An exposed phenylalanine, carried on a loop beside a proline and a methionine, is the most distinctive residue of this site on a TatD DNase family protein from Sulfolobaceae. The surrounding surface is built mostly of loops that mix aromatic and charged side chains.

The target sequence is: MLVDAHAHIDVKDFDKDRDQILKKCNIIVVNAGVDLESNLKSLELEKKYSNVIAAVGFHPEFVKDKINELDKCLELVEKARIISEVGLDYFWVKEDELRKKEIEILSRFLEIGEKEQKPLIIHVRGGFNDLVTILSSYKVKFVIHAFEGSIKNAKRVIELGGLISMPPILLRDKTRQEIIKNVDLEYILTETDSPFMAHEKMIRNEPCNVQLTIEKIAELKNIDIQEVEKKIENNFKKLLYL

The starting design, a 70-residue minibinder, is: SVASSSSRDQWFWKKLARYMYGSDDNEIDAKMERLVRGYARGDQSDATEEEKLEAALMAKLLERAGVPYA

This is the structural model for those sequences.
Amino acid sequence: MLVDAHAHIDVKDFDKDRDQILKKCNIIVVNAGVDLESNLKSLELEKKYSNVIAAVGFHPEFVKDKINELDKCLELVEKARIISEVGLDYFWVKEDELRKKEIEILSRFLEIGEKEQKPLIIHVRGGFNDLVTILSSYKVKFVIHAFEGSIKNAKRVIELGGLISMPPILLRDKTRQEIIKNVDLEYILTETDSPFMAHEKMIRNEPCNVQLTIEKIAELKNIDIQEVEKKIENNFKKLLYL
Amino acid sequence: SVASSSSRDQWFWKKLARYMYGSDDNEIDAKMERLVRGYARGDQSDATEEEKLEAALMAKLLERAGVPYA
Repeated sequence: MLVDAHAHIDVKDFDKDRDQILKKCNIIVVNAGVDLESNLKSLELEKKYSNVIAAVGFHPEFVKDKINELDKCLELVEKARIISEVGLDYFWVKEDELRKKEIEILSRFLEIGEKEQKPLIIHVRGGFNDLVTILSSYKVKFVIHAFEGSIKNAKRVIELGGLISMPPILLRDKTRQEIIKNVDLEYILTETDSPFMAHEKMIRNEPCNVQLTIEKIAELKNIDIQEVEKKIENNFKKLLYL
Repeated sequence: SVASSSSRDQWFWKKLARYMYGSDDNEIDAKMERLVRGYARGDQSDATEEEKLEAALMAKLLERAGVPYA
């Protein structure tokens, strides 16, 4: 069974063909909310589709403009099996006061994840050292979604007991390909970040494109494609305490 | 314009620009905004044939997502 550990198929871009793209292959899809509206839509999709798991979160880029939605987003976590999308973004958020607020918000989601045994699928862009520091204080299962950066930082994630996930952009991203060569398959998930991060520019990504990512991982590691698919499915089941 | 959009629309636009053009650079974002606006207004006199195609595809993705681009 294919796994898409992180997608935004709630967006209007999929309104015409969401049914078709979810039935195109044998797949389970985690749909990540980013704000109150998308969290509610994610929960609706889980009720409608047996192969969709809702994730509920609050995207760090919204720390200033959508802070009024935070308390309601936190309340919705009780209805979800997965906490996403949450994390740190120091690329777009420059002010130290707002960055401290991102840390506080992430810590609140981590507290819930630890208490309720819910995994987190985490956004990080800048602030990786702060993320590692925060995560070291919690006993939670987590994934760094669409991991990019150094092999050293990938190994730091694994030392904390986390996973990394790879999208179809892997096919055209040499840095991510080097990470895959240097990280054991036991610590890898697949995702799409649909509709983004496709294997080619100018293409709307969709969940079944994780098949391409699996094929590339198999090539880079000299492992059979079916073995890679099965291992990633098992890694995902462990993430969910299954 | 993108500047007058909601933060969710800006989030979508930023991700789309990054992964279609491989850029987090404000200079490339400004170029893409100019090209997409030119497409929407029928004024593409300064665009290459490749840029015209890219602007048309970007505008279509933004329109399907309900994100303002004109």

All structures and binding outcomes here are computational predictions, and none has been measured.

The phenylalanine is target F196, and the binder's first helix lies across it, while the third helix reaches target D13, M202 and R204. Each mutant carries replacements in the binder and is compared with the current lead, initially the starting design.

The Y19H mutant ranks far better and becomes the current lead. The tyrosine, in the first helix, rests against target F196 and M197. Histidine keeps the F196 contact and a backbone hydrogen bond to target R172, and adds hydrogen bonds to the target backbone at M197, A198, K201 and I203. A compact ring with polar nitrogens appears to suit this loop's exposed main chain. Elsewhere, binder D24 gains a hydrogen bond to target W92.

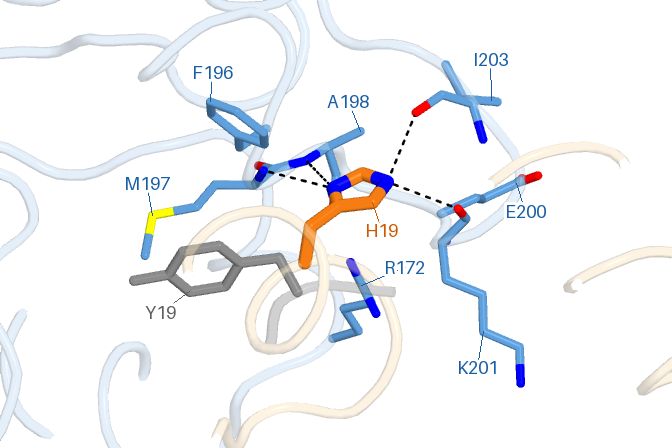
Y19H is shown with the old side chain in gray, the new in orange, and target residues including F196, M197, A198 and K201 in blue. The close-ups each come from a single predicted structure, whose polar contacts are dashed; the description keeps to bonds found in a majority of the models.

Combining S7E, D24F and L53S gives a worse rank. Binder E7 hydrogen bonds to the target backbone but brings its charge close to target D65. In the binder's loop, F24 gives up the aspartate's salt bridge to target R125 and hydrogen bond to W92, while position 53 remains marginal to the interface. Either repulsion or the lost polar contacts could be responsible.

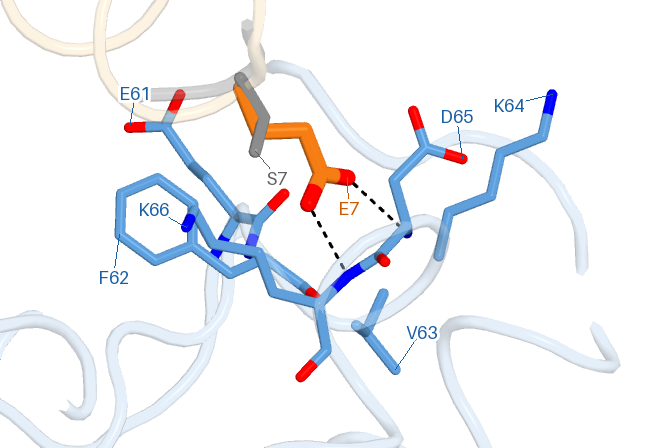
S7E is shown beside target F62, D65 and K66.

D24L alone ranks worse than the current lead. Leucine lies against target F91 and W92, but can neither pair with target R125 nor accept a hydrogen bond from the tryptophan. Despite the aromatic surroundings, hydrophobic contact seems a poor substitute for the carboxylate.

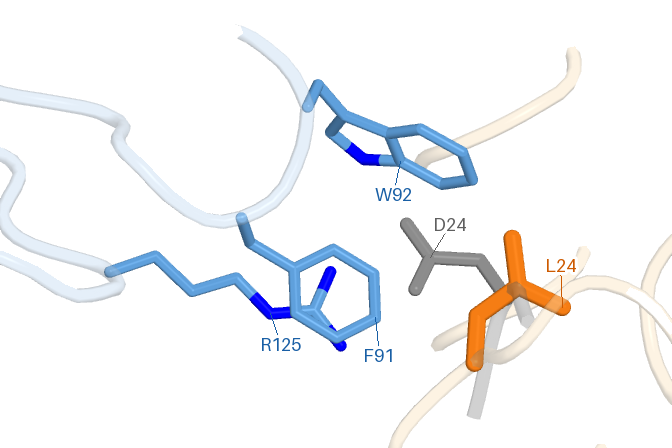
D24L is shown with target F91, W92 and R125.

With K15R, H19Q and L53E together, the design ranks far worse. Binder R15 exchanges the lysine's salt bridge to target D193 for contacts with H59 and E61. Binder Q19 retains most of the histidine's hydrogen bonds, but loses the one to target A198 and no longer fits against A198 and K201. Binder E53 finds no stable partner. The first two changes are plausible causes, though their effects cannot be separated.

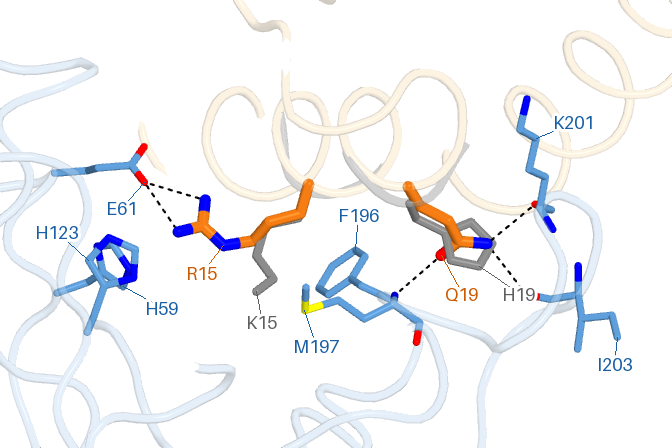
H19Q and K15R appear among target H59, E61, F196, M197 and K201.

L57F, in the third helix, ranks better and is carried forward. Where leucine meets only target M202, phenylalanine extends across M202, I203 and R204, and binder L53 also settles against M202. The broad ring probably helps by covering more of this loop's nonpolar surface.

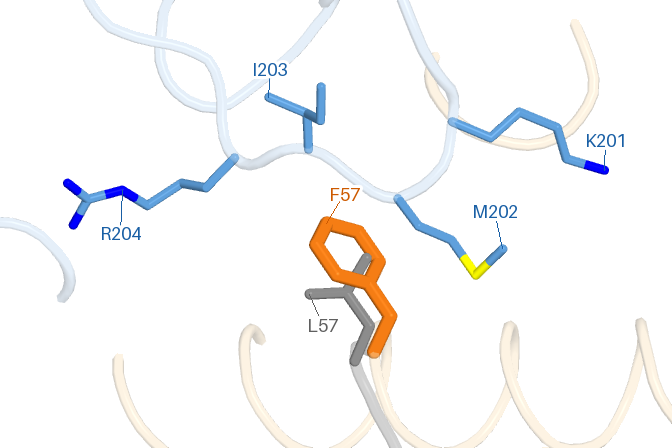
L57F is shown against target K201, M202, I203 and R204.

The mutant bearing W11K, K14Y and R18I, all in the first helix, ranks far worse. Tryptophan had nestled among target H8, V34, H59 and F62, whereas lysine offers only a salt bridge to target E61. Binder Y14 and I18 forfeit the salt bridges to target E61 and E148, respectively, and the binder shifts on the site. Removing an aromatic anchor and its neighboring charge pairs together probably leaves the helix poorly held.

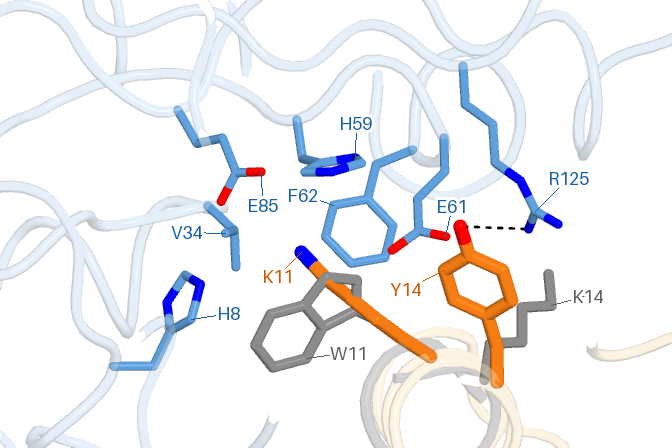
W11K and K14Y are drawn with target H8, V34, H59, E61 and F62.

R8K, W11D and D25Y together rank far worse. The mutant cannot be placed on the target with confidence, so its contacts cannot be read. A small charged aspartate is unlikely to fill the space occupied by binder W11, making that replacement a likely contributor, although it is not tested alone.

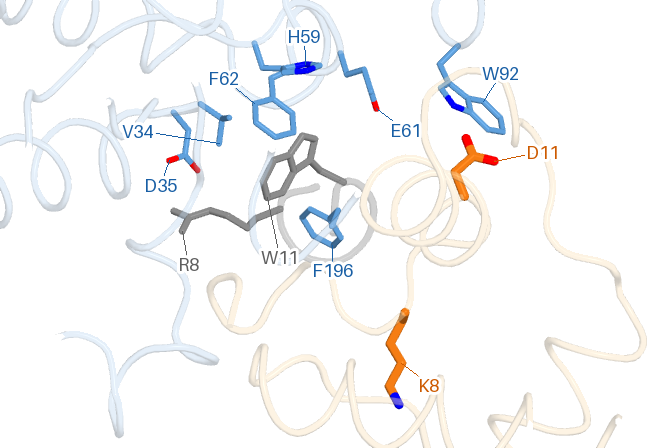
R8K and W11D are laid onto the earlier design's pose, near target V34, D35, H59 and F62.

A worse rank follows from F12Y, K15M and E54L. Binder Y12 stays against target P195 and F196 but leaves V11. Binder M15 and L54 preserve nonpolar contact while giving up salt bridges to target D193 and K201, respectively, and binder R64 loses its bridge to target D13. The lost charge pairing offers a reasonable explanation, without singling out one replacement.

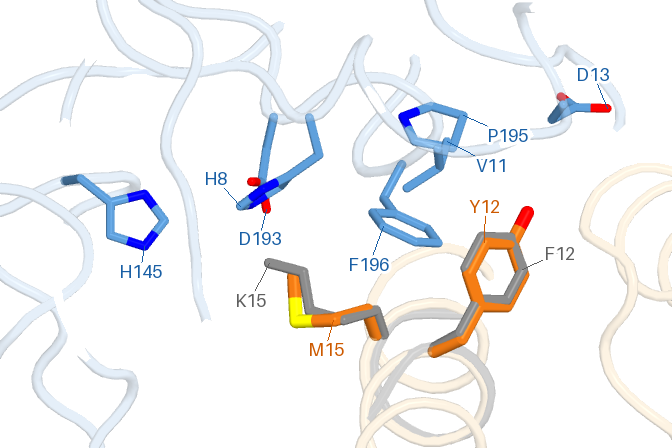
F12Y and K15M are shown near target V11, D193, P195 and F196.

The combination R8Q, F12W and A65N leaves the rank about the same and is not kept. Binder Q8 trades salt bridges with target D35 and E37 for a hydrogen bond to K66. Binder W12 meets the same residues as the phenylalanine, and N65 adds hydrogen bonds to target K12 and D13. These gains and losses may cancel, or each may matter little.

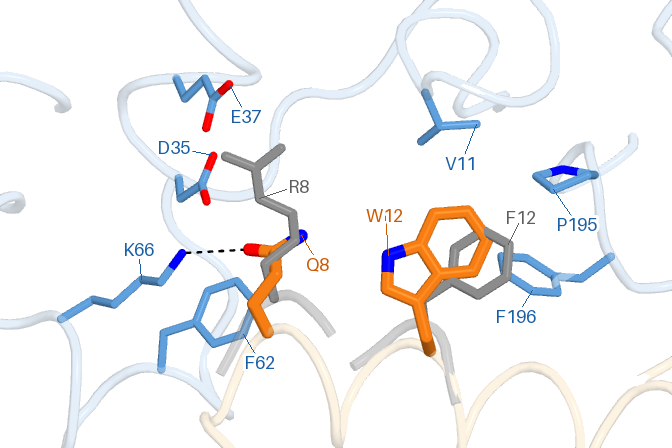
R8Q and F12W appear with target V11, D35, E37, K66 and F196.

S7P makes no appreciable difference to the rank, and serine stays. Proline replaces a hydrogen bond to target D65 with close contact along D65 and K66, while still meeting F62. Its place near the start of the first helix may explain why it is tolerated.

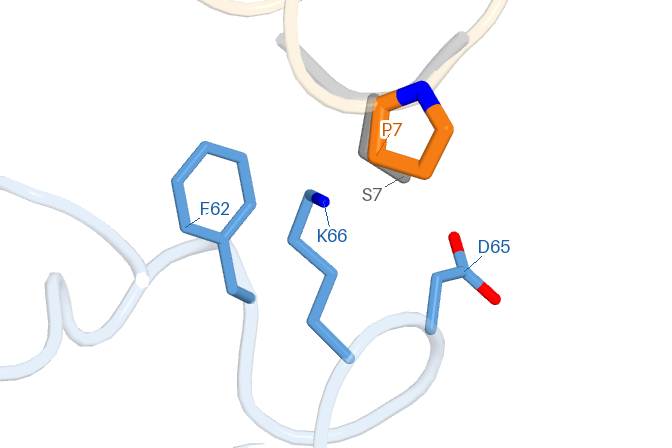
S7P is shown beside target F62, D65 and K66.

Introducing F12Y, D29L and L61M yields a better rank, and all three enter the current lead. Binder Y12 now hydrogen bonds to target D13 while remaining against F196. In the second helix, L29 reaches target W92, where aspartate had no lasting contact, and in the third, M61 adds target P195 to the existing R204 contact. Any of these could contribute, and together they apparently outweigh the loss of binder R64's salt bridge to target D13.

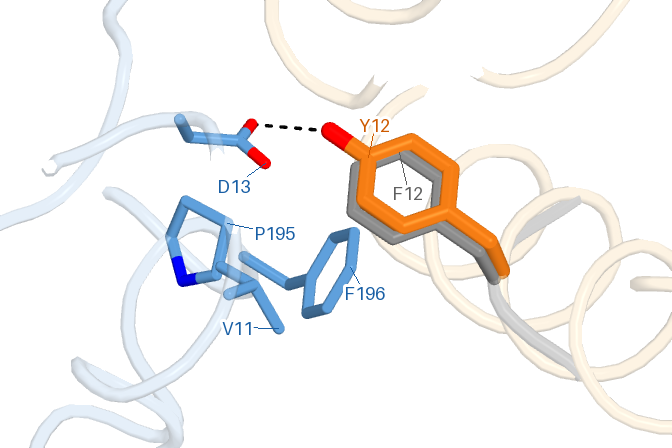
F12Y is shown with target V11, D13, P195 and F196.

R8Y ranks about level with the current lead and is set aside. Tyrosine maintains contact with target V34 but lacks the salt bridges that arginine now makes to target D10 and D35, which suggests that these particular charge pairs add little.

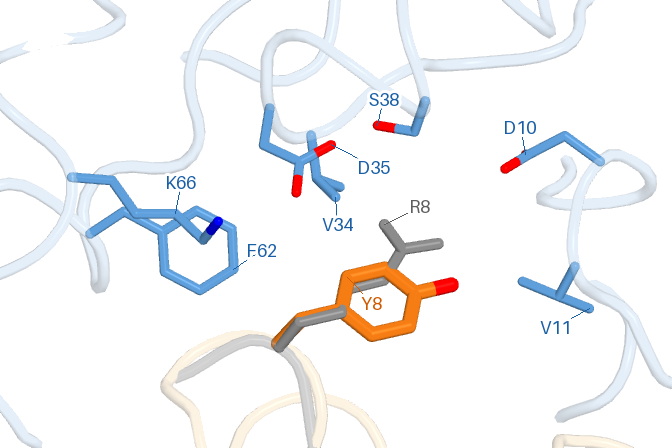
R8Y is drawn among target D10, V34 and D35.

The rank is essentially unchanged by L16F, so leucine remains. The leucine only grazes target F196, whereas phenylalanine lies against it. The contacts do not explain why this brings no benefit.

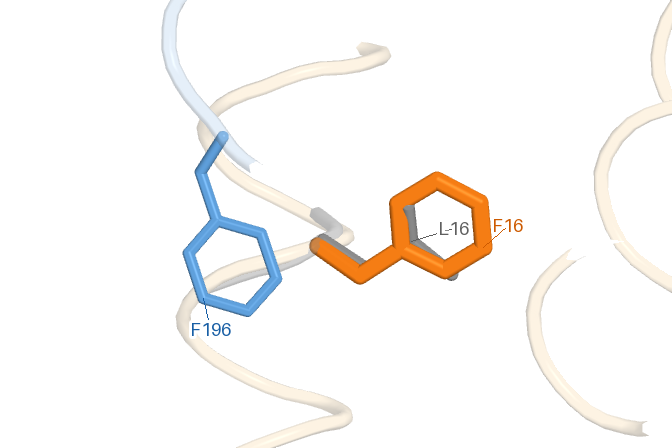
L16F is shown next to target F196.

F57W also ranks about the same and is not adopted. Tryptophan covers target M202 and I203 as phenylalanine does and adds a hydrogen bond to the M202 backbone, while binder E50 loses its salt bridge to target K201. Either ring seems adequate for this surface.

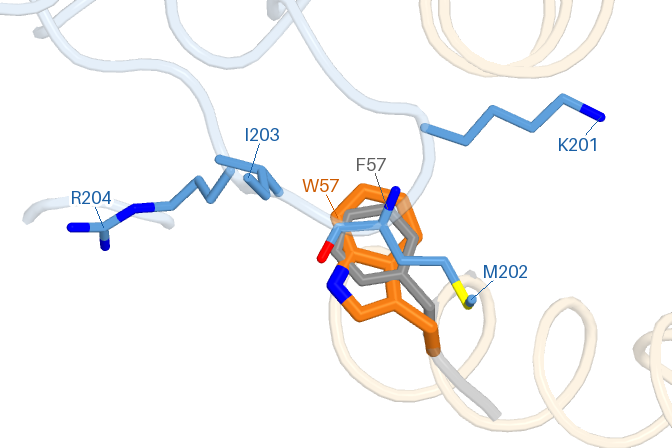
F57W is shown against target K201, M202, I203 and R204.

Taken together, S7P, Y12F and N26F rank on a par with the current lead, which stands. Binder P7 again meets target F62, D65 and K66, and binder F26 contacts target W92 as asparagine did. Binder F12 keeps target F196 but loses D13. Unless the other replacements compensate, the tyrosine's hydrogen bond is dispensable.

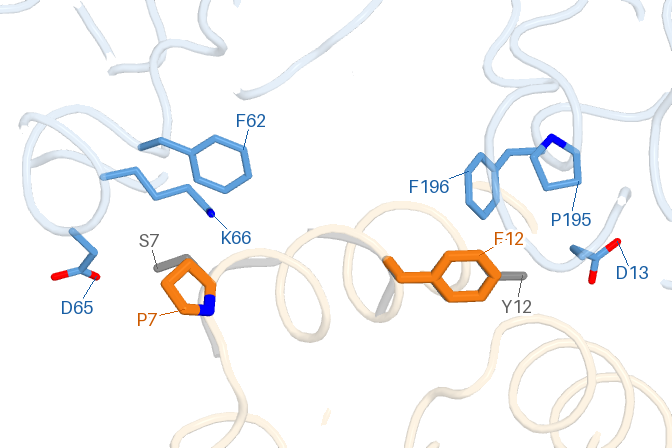
S7P and Y12F appear with target D13, F62, D65 and F196.

The mutant with Y12A, D25Y and A65N ranks worse. Alanine scarcely reaches target F196 and loses D13, and binder R8 lets go of target D10 and V34. New contacts from binder Y25 to target F91 and from binder N65 to target D13 do not make up the difference. The missing ring at binder position 12 is a likely cause, though it is not isolated.

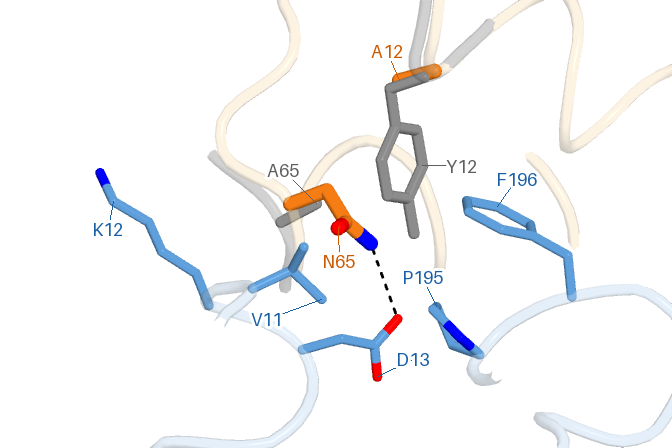
Y12A and A65N are shown near target K12, D13, P195 and F196.

The best design overall carries F12Y, Y19H, D29L, L57F and L61M. It ranks far better than the starting design, and its interface is predicted with confidence.

Its sequence is: SVASSSSRDQWYWKKLARHMYGSDDNEILAKMERLVRGYARGDQSDATEEEKLEAAFMAKMLERAGVPYA

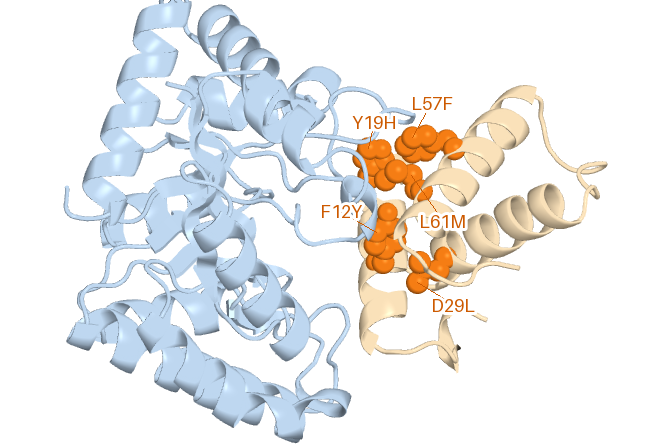
The whole final complex is shown with the target in pale blue, the binder in pale orange, and side chains that differ from the start as orange spheres.

The predictions favor a binder that engages the target loop from P195 to R204 through both backbone and side chains. The clearest preferences, each supported by a single replacement, are histidine over tyrosine at binder position 19, bonding to that backbone; an aromatic ring at 57, covering target M202 and I203; and, elsewhere on the site, aspartate at 24, paired with target R125 and W92.

Combined replacements argue less directly for tryptophan at binder position 11, among target H8, V34, H59 and F62, and for an aromatic residue at 12, against target F196. They also support positive side chains at binder positions 14, 15 and 18, facing target E61, D193 and E148, and hydrophobic ones at 29 and 61, beside target W92 and P195. Binder positions 7, 8 and 16 tolerate the alternatives tried singly. The predictions disfavor small or charged residues in place of the first helix's central aromatics, and hydrophobic residues in place of the charges at binder positions 15 and 24, even where nonpolar contact is preserved.